# Nanobody design against a DUF1990 domain-containing protein

The target is a DUF1990 domain-containing protein from a Planctomycetota bacterium.

Target sequence: MPEIVSTYTTRVSGLWSSRHEVALETANGREVQGTLTIERGPLGAVRSGTYRPIKGAVFVFERDPGMVRGQFMMWSESREWIGSTIRFHALRRVIDINTGGKPFKLAPREGFGRGWSLYAPKTGEVARICMPIVGRSARIEVYRKTPYTLLLLAYFLGTQALLESLWPGPTAQKMAAEAV

Starting nanobody, numbered sequentially: QVQLVESGGGLVQAGGSLRLSCAVSGRTFGISFLGWFRQAPGKEREFVAGIFRSSGKTYVADSAKGRFTISRDNAKNSVYLQMDSLKPEDTALYYCAALVIYPYGGSDYGRSSIYWGQGTQVTVSS

Backbone model:
């Protein structure tokens, strides 16, 4: 049984689930760490995200606007590169997260539950994003010391990936199959 | 796979300029992002500037904003870093990096990798 080092929870609000409040769970209650705001285009596709902490650096999640299936990159507001990821196929269930060395992997959590597990190279599962079947709040269980920025990127990808996997899959699969 | 060769580094006085070049060769098909990173002795590697392949959108770190400009020449498969108003704190080993995406089937489908050059030294004297 993995020992939980820390737990974060999210509270989702706003039109189209645009506002995600991230909080650390402590013995004395819920301590808000910051807010992730997701910006969408006219067709609902995620264009960008901005994380504004209570204290510390602002982070930005941006995609290449020239690509249909976007690559997301995470930056500090001062343009320090944090990491990047790619999604070629809406039904691909494993996402590589590149931070300069061997990639981390974001994959569906074990079993049939909704959510994602974050795997570090050599170490294994370092965090799990538990998403309810009903509702929009999530719980992030951290099992090993992990950069907060990486947890944010994983959460951002997990919420975006779930939305895309529910809708565009059959069309993308047909186009990919016909290209082969 | 993808090969990256940097050039244009050297010794320059503070306030001077250098132009770094990165020649990209090999299987360049999957390149999605090209960028420059630097690492000074005793420090972690940090981002300097980069460019998306598809849109051409550029990014420059705040430490270099207004002084460094990234550009590319698709005909030459090259990316350039124009470095103006150089300061001693810009002294570092400068690396070119490419984020490569594997868009077709096979063992690499849906994967990505970062390729790094060997680096070119930039030294700025006061």
């Amino acid at each position: 049984m993995p020992e939980i080092v820390s737990t974060y929870t999210t509270r989702v609000s706003g039109l189209w689930s645009s506002r995600h409040e991230v909080a650390l769970e402590t013995a004395n209650g819920r301590e808000v760490q910051g807010t992730l705001t997701i910006e969408r285009g006219p067709l609902g596709a995620v264009r960008s995200g901005t994380y504004r902490p209570i204290k510390g650096a602002v982070f930005v999640f941006e995609r290449d606007p020239g690509m249909v299936r976007g690559q997301f990159m995470m930056w500090s507001e001062s343009r320090e590169w944090i990491g990047s990821t790619i999604r070629f196929h809406a039904l691909r269930r494993v996402i590589d997260i590149n931070t300069g060395g061997k990639p981390f992997k974001l994959a569906p959590r074990e079993g049939f539950g909704r959510g994602w597990s974050l795997y570090a190279p050599k170490t294994g599962e370092v965090a799990r994003i538990c998403m309810p079947i009903v509702g929009r709040s999530a719980r992030i269980e951290v099992y090993r010391k992990t950069p907060y920025t990486l947890l944010l990127l994983a959460y951002f990808l997990g919420t975006q990936a779930l939305l895309e996997s529910l809708w565009p899959g059959p069309t993308a699969q047909k186009m990919a199959a016909e290209a082969v | 796979q993808v090969q990256l060769v940097e050039s244009g580094g050297g010794l320059v006085q503070a306030g001077g300029s250098l132009r770094l070049s990165c020649a990209v060769s090999g299987r360049t098909f999957g390149i999605s992002f090209l960028g420059w990173f630097r690492q000074a002795p005793g420090k972690e590697r940090e981002f300097v500037a980069g460019i998306f392949r598809s849109s051409g959108k550029t990014y420059v770190a705040d430490s270099a904003k207004g002084r460094f400009t990234i550009s590319r020449d698709n005909a030459k498969n090259s990316v350039y870093l124009q470095m103006d108003s150089l300061k001693p704190e810009d002294t570092a080993l400068y690396y070119c990096a490419a984020l490569v995406i594997y868009p077709y089937g096979g063992s690499d489908y849906g994967r990505s990798s970062i390729y790094w050059g060997q680096g070119t030294q930039v030294t700025v004297s006061s």

All structures and binding effects here are computed, not measured.

## Variant 1

Q: Might F to D at position 33, L to K at 99 and Y to G at 104 weaken the starting nanobody's binding?

A: Yes, much poorer binding is expected, so the start remains the working design. Binder F33 rests against target M73 and W75, and binder L99 against target Q71 and N98; binder Y104 has no steady partner. The variant cannot be reliably placed, perhaps because burying charges at these packing sites is costly.

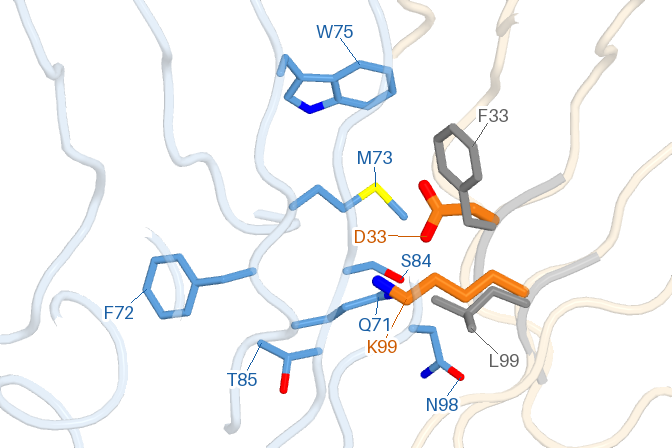
Binder mutations L to K at 99 and F to D at 33 (old side chains gray, new orange), with target Q71, M73, W75 and N98 (blue). The close-ups each come from a single predicted structure, whose polar contacts are dashed; the text goes by what most predictions agree on, which may be fewer bonds.

## Variant 2

Q: With S to Y at position 55, L to N at 99 and G to Q at 110, is this a poorer binder than the working design?

A: Yes, it is predicted to be far poorer. Binder S55, in CDR2, hydrogen-bonds to target D64 and touches P65, where tyrosine may not fit. In CDR3, asparagine replaces leucine's nonpolar packing surface, and glutamine enlarges a position that only grazes the target. The new contacts are uncertain.

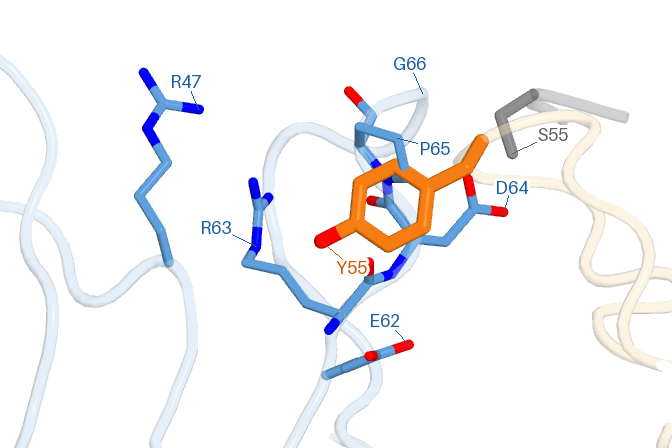
S to Y at binder position 55, with target D64, P65 and G66.

## Variant 3

Q: True or false: L to K at position 99, Y to G at 102 and I to P at 114 change binding very little.

A: False; modelled binding deteriorates sharply, with no dependable pose. Binder L99 and I114 both touch target N98, and I114 also meets target W81, while binder Y102 lacks a lasting contact. A charge and a backbone-restricting proline may disrupt this CDR3 packing.

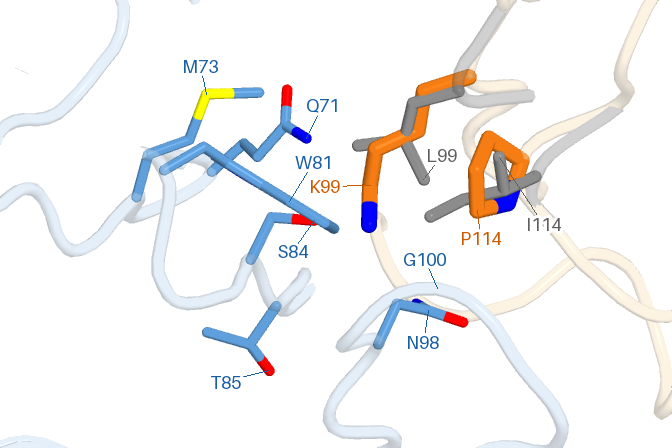
Binder mutations L to K at 99 and I to P at 114, with target Q71, W81 and N98.

## Variant 4

Q: Is binding better, worse or the same with F to P at position 33, S to F at 54 and Y to V at 109?

A: Much worse, by prediction. Proline removes the ring lying against target M73 and W75, and phenylalanine removes the hydroxyl bonded to target G66's backbone. Binder Y109 only brushes target F88, H89 and R92. Without a trustworthy new pose, the cause stays open.

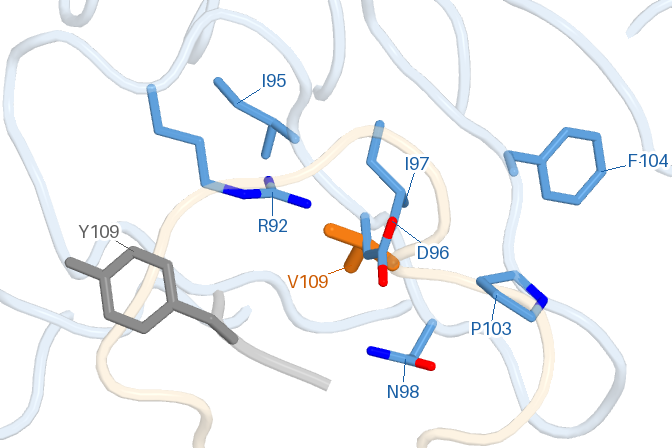
Y to V at binder position 109, with target R92, D96 and N98.

## Variant 5

Q: Do F to Y at position 52, I to Y at 101 and S to Y at 112 improve binding?

A: No, computed binding is far worse. Binder F52 lies against target R63, D64 and M73, binder I101 meets target I86 and F88, and binder S112 hydrogen-bonds to target N98. The tyrosines may crowd these sites, though their placement is unresolved.

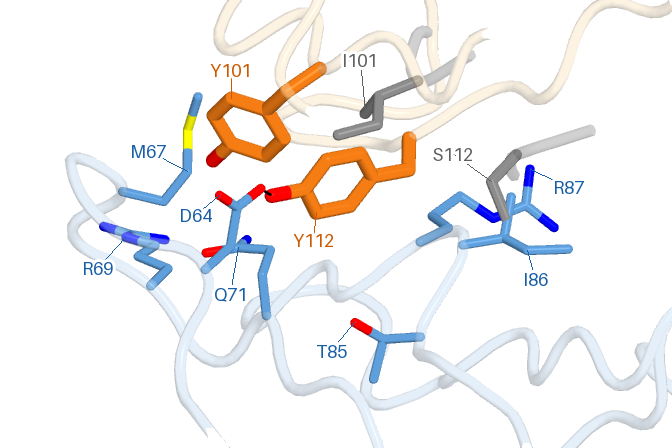
Binder mutations S to Y at 112 and I to Y at 101, with target M67, Q71 and I86.

## Variant 6

Q: Might F to L at position 33, S to I at 55 and P to K at 103 give poorer binding?

A: Yes, a large loss is expected. Leucine offers target M73 and W75 less surface, isoleucine has no hydroxyl for target D64, and lysine replaces a proline nestled against target F88. Any could contribute, as no reliable complex emerges.

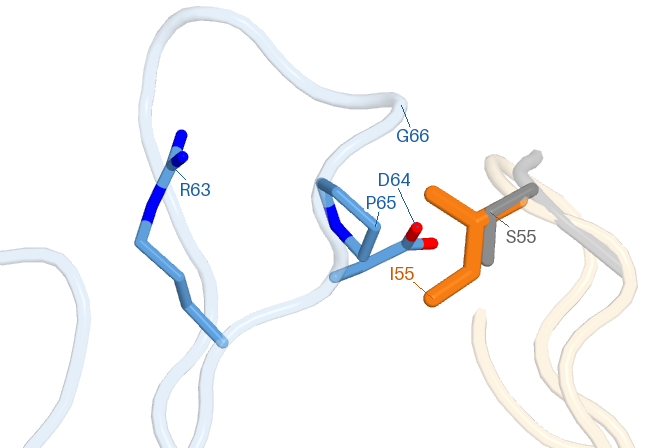
S to I at binder position 55, with target D64 and P65.

## Variant 7

Q: Do S to D at position 55, S to Y at 112 and I to Q at 114 make a poorer binder than the working design?

A: Yes, a far poorer one is predicted, with no clear pose. Aspartate may repel target D64, which the original serine hydrogen-bonds to. The other mutations replace a small hydrogen-bonding partner of target N98 and a nonpolar neighbour of target W81.

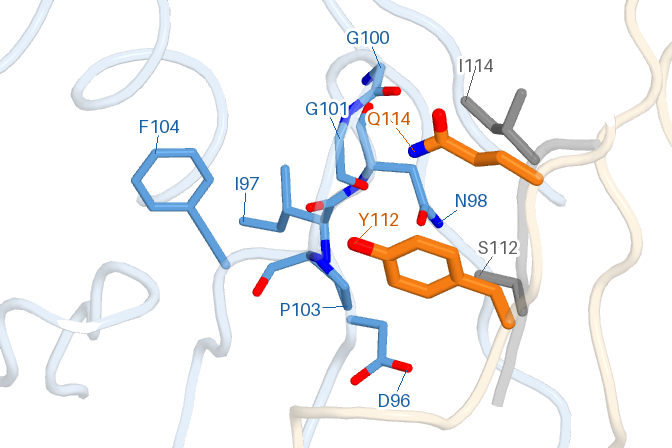
Binder mutations S to Y at 112 and I to Q at 114, with target D96, N98 and G100.

## Variant 8

Q: True or false: S to N at position 32, F to M at 52 and S to D at 55 leave binding nearly unchanged.

A: False; predicted binding falls steeply. Binder S32 originally hydrogen-bonds to target Q71, while binder F52 and S55 both contact target D64. Placing an acid beside that aspartate is again a plausible liability, but the new geometry is too uncertain to tell.

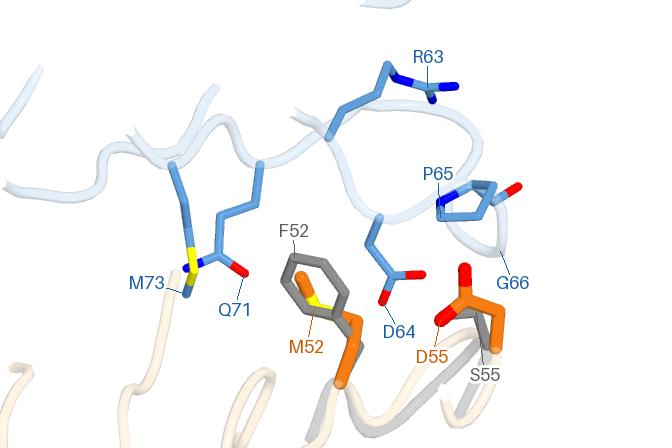
Binder mutations F to M at 52 and S to D at 55, with target D64, P65 and M73.

## Variant 9

Q: With S to K at position 55, Y to F at 109 and G to P at 110, is binding better, worse or the same?

A: Far worse, as modelled. Lysine could in principle pair with target D64 in serine's place, but no credible pose supports that. Binder Y109 and G110 only skim target F88 and R92, so proline might act through loop shape instead.

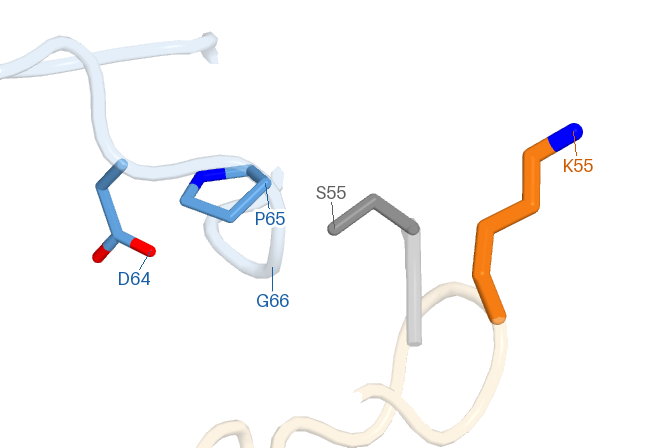
S to K at binder position 55, with target D64, P65 and G66.

## Variant 10

Q: Do Y to W at position 59, L to Q at 99 and Y to Q at 109 strengthen binding?

A: No, it is expected to weaken greatly. Binder Y59 hydrogen-bonds to target E62 and leans on target W75 and R79; tryptophan is bulkier and lacks its hydroxyl. Glutamine may also pack less well than binder L99. The replacements' contacts cannot be assigned.

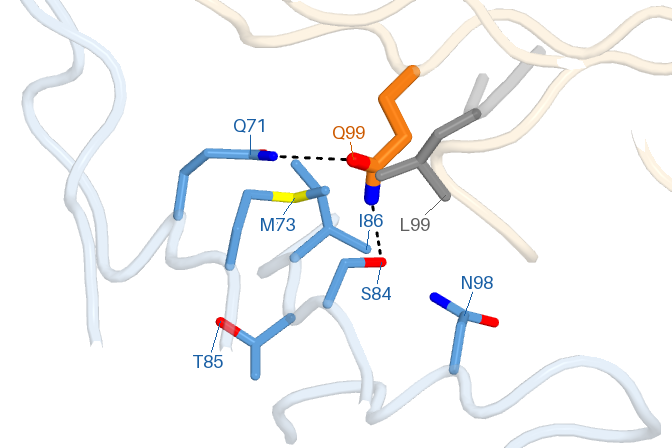
L to Q at binder position 99, with target Q71, I86 and N98.

## Variant 11

Q: Might L to I at position 99, G to L at 110 and S to N at 112 reduce binding?

A: Yes, much poorer binding is expected, and the pose is unsettled. Isoleucine stays nonpolar but branches differently beside target Q71 and N98. The other mutations add bulk near target F88 and N98, suggesting that shape matters along CDR3.

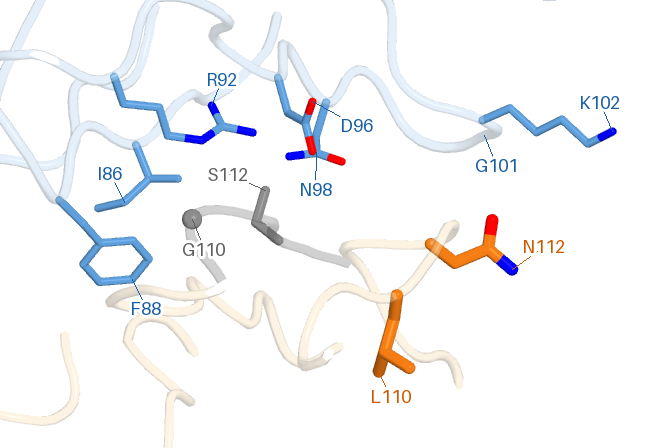
Binder mutations S to N at 112 and G to L at 110, with target F88, R92 and N98.

## Variant 12

Q: Is a variant with S to T at position 54, L to P at 99 and Y to L at 102 a poorer binder?

A: Yes, though the predicted loss is less severe than the earlier ones. Threonine retains a hydroxyl that might still reach target G66, and binder Y102 has no regular contact to lose. Proline may disturb packing against target Q71 and N98, but no firm pose confirms this.

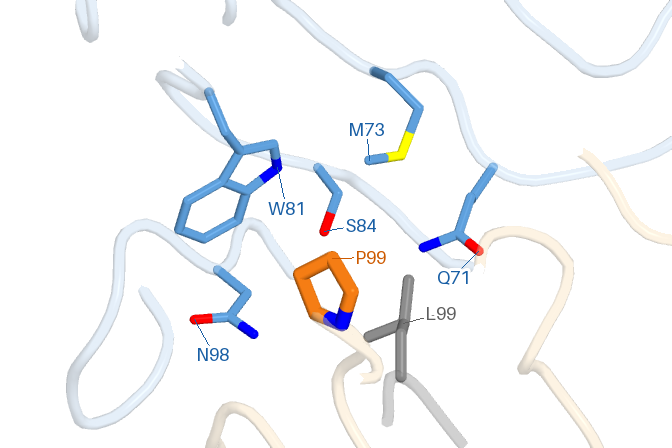
L to P at binder position 99, with target Q71, M73 and N98.

## Variant 13

Q: True or false: F to D at position 33, S to D at 112 and S to K at 113 have little effect on binding.

A: False; computed binding deteriorates greatly. Charges replace the ring against target M73 and W75, the serine bonded to target N98, and a serine that just grazes it. These sites may not compensate for stripping water from charged groups, although the new contacts are unknown.

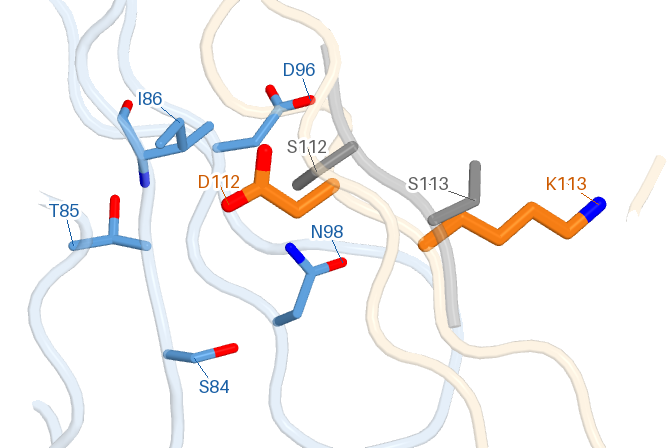
Binder mutations S to D at 112 and S to K at 113, with target I86, D96 and N98.

## Variant 14

Q: Is binding better, worse or the same with S to H at position 32, R to S at 111 and S to E at 113?

A: Far better, by prediction, and this becomes the working design. Where binder S32 hydrogen-bonds to target Q71, histidine instead bonds to target D64 and lies against D64 and M67. Serine at 111 removes a positive charge near target K105, probably easing repulsion, and only brushes target F88 and D96. Binder E113, like the serine before it, just grazes target N98.

Elsewhere, binder K57 gains contact with target P65, binder Y59 with target M73, and binder D108 gains a backbone hydrogen bond to target R92. Binder F33 loses its packing, and binder S54 its bond to target G66. No single mutation can take the credit.

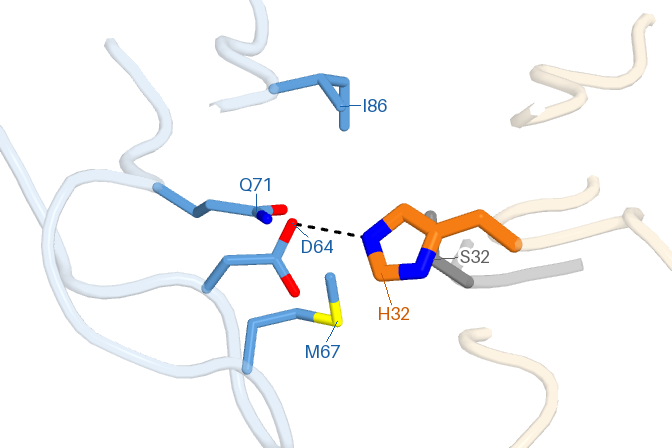
S to H at binder position 32, with target D64, M67 and Q71.

## Variant 15

Q: Do F to E at position 52, D to V at 108 and G to S at 110 improve on the new working design?

A: No, modelled binding is much worse, with no convincing pose. Binder F52 sits against target D64, P65 and M73, where glutamate may be repelled by the aspartate. Valine cannot keep binder D108's salt bridge to target R92, while binder G110 has only a glancing contact with target F88.

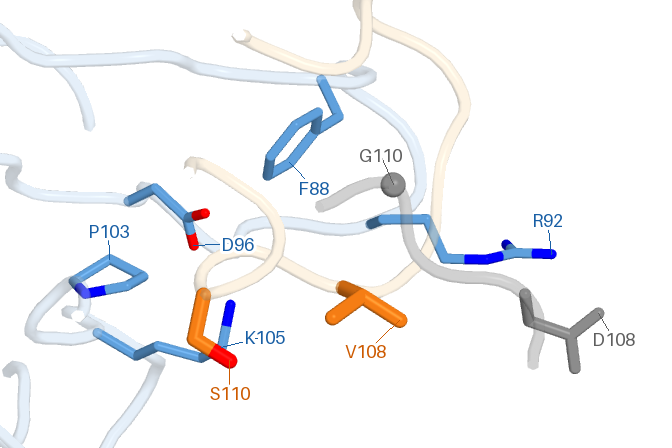
Binder mutations D to V at 108 and G to S at 110, with target F88, R92 and D96.

## Variant 16

Q: Might F to S at position 29, F to V at 52 and D to T at 108 give poorer binding?

A: No; better binding is expected, and all three mutations join the working design. Binder V52 still touches target P65 but gives up D64 and M73. Binder T108 keeps the backbone hydrogen bond to target R92 without the salt bridge, so neither the ring nor the charge appears essential. Position 29 has no steady contact before or after.

Binder H32 now meets target G66, binder F33 regains target M73, and binder F47 adds a backbone hydrogen bond to target E80. Smaller side chains may let the nanobody settle differently, but their separate effects are unknown.

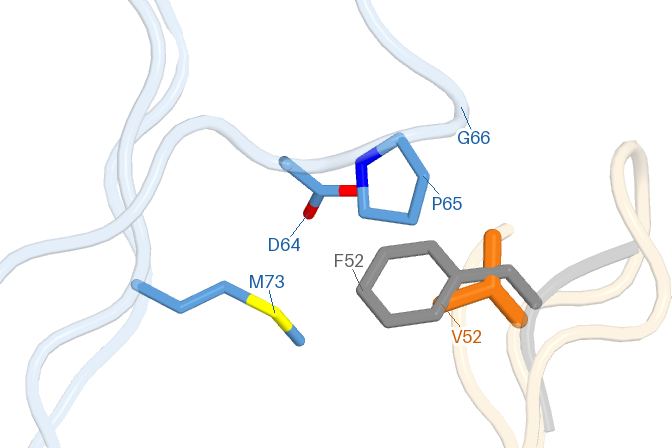
F to V at binder position 52, with target D64, P65 and M73.

## What this target wants from a binder

Variant 16 is the best overall, with a confidently modelled interface and far better predicted binding than the start. It carries S29, H32, V52, T108, S111 and E113.

Final sequence: QVQLVESGGGLVQAGGSLRLSCAVSGRTSGIHFLGWFRQAPGKEREFVAGIVRSSGKTYVADSAKGRFTISRDNAKNSVYLQMDSLKPEDTALYYCAALVIYPYGGSTYGSSEIYWGQGTQVTVSS

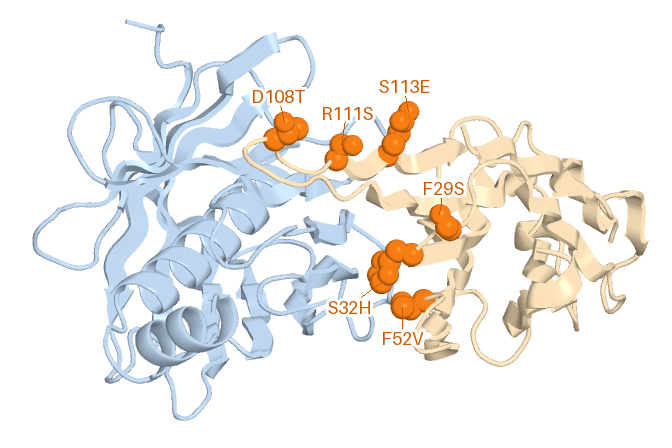
The final complex, with the target pale blue, the binder pale orange and side chains that differ from the start as orange spheres.

The predictions favor nonpolar and aromatic packing across the target's strands and nearby loops. Binder F33, F37, F47 and Y59 together cover target M73, W75 and W81, while binder L99, I101 and I114 cover target I86, F88 and N98.

At the target loop from D64 to M67, they favor a hydrogen-bonding histidine at binder position 32, a compact nonpolar residue at 52 and serine at 55. Target R92 bonds to the backbone of binder Y104, G106 and T108, so loop shape may matter more than charge there. The small, polar binder S112 bonds to target D96 and N98, binder W116 bonds to target G100's backbone, and the acidic binder E113 pairs with target K102.

They disfavor combinations that replace binder F33, S55, L99, G110, S112 or I114, and suggest avoiding acids beside target D64 or a positive charge beside target K105. Because every mutation comes in a group, these preferences remain inferences.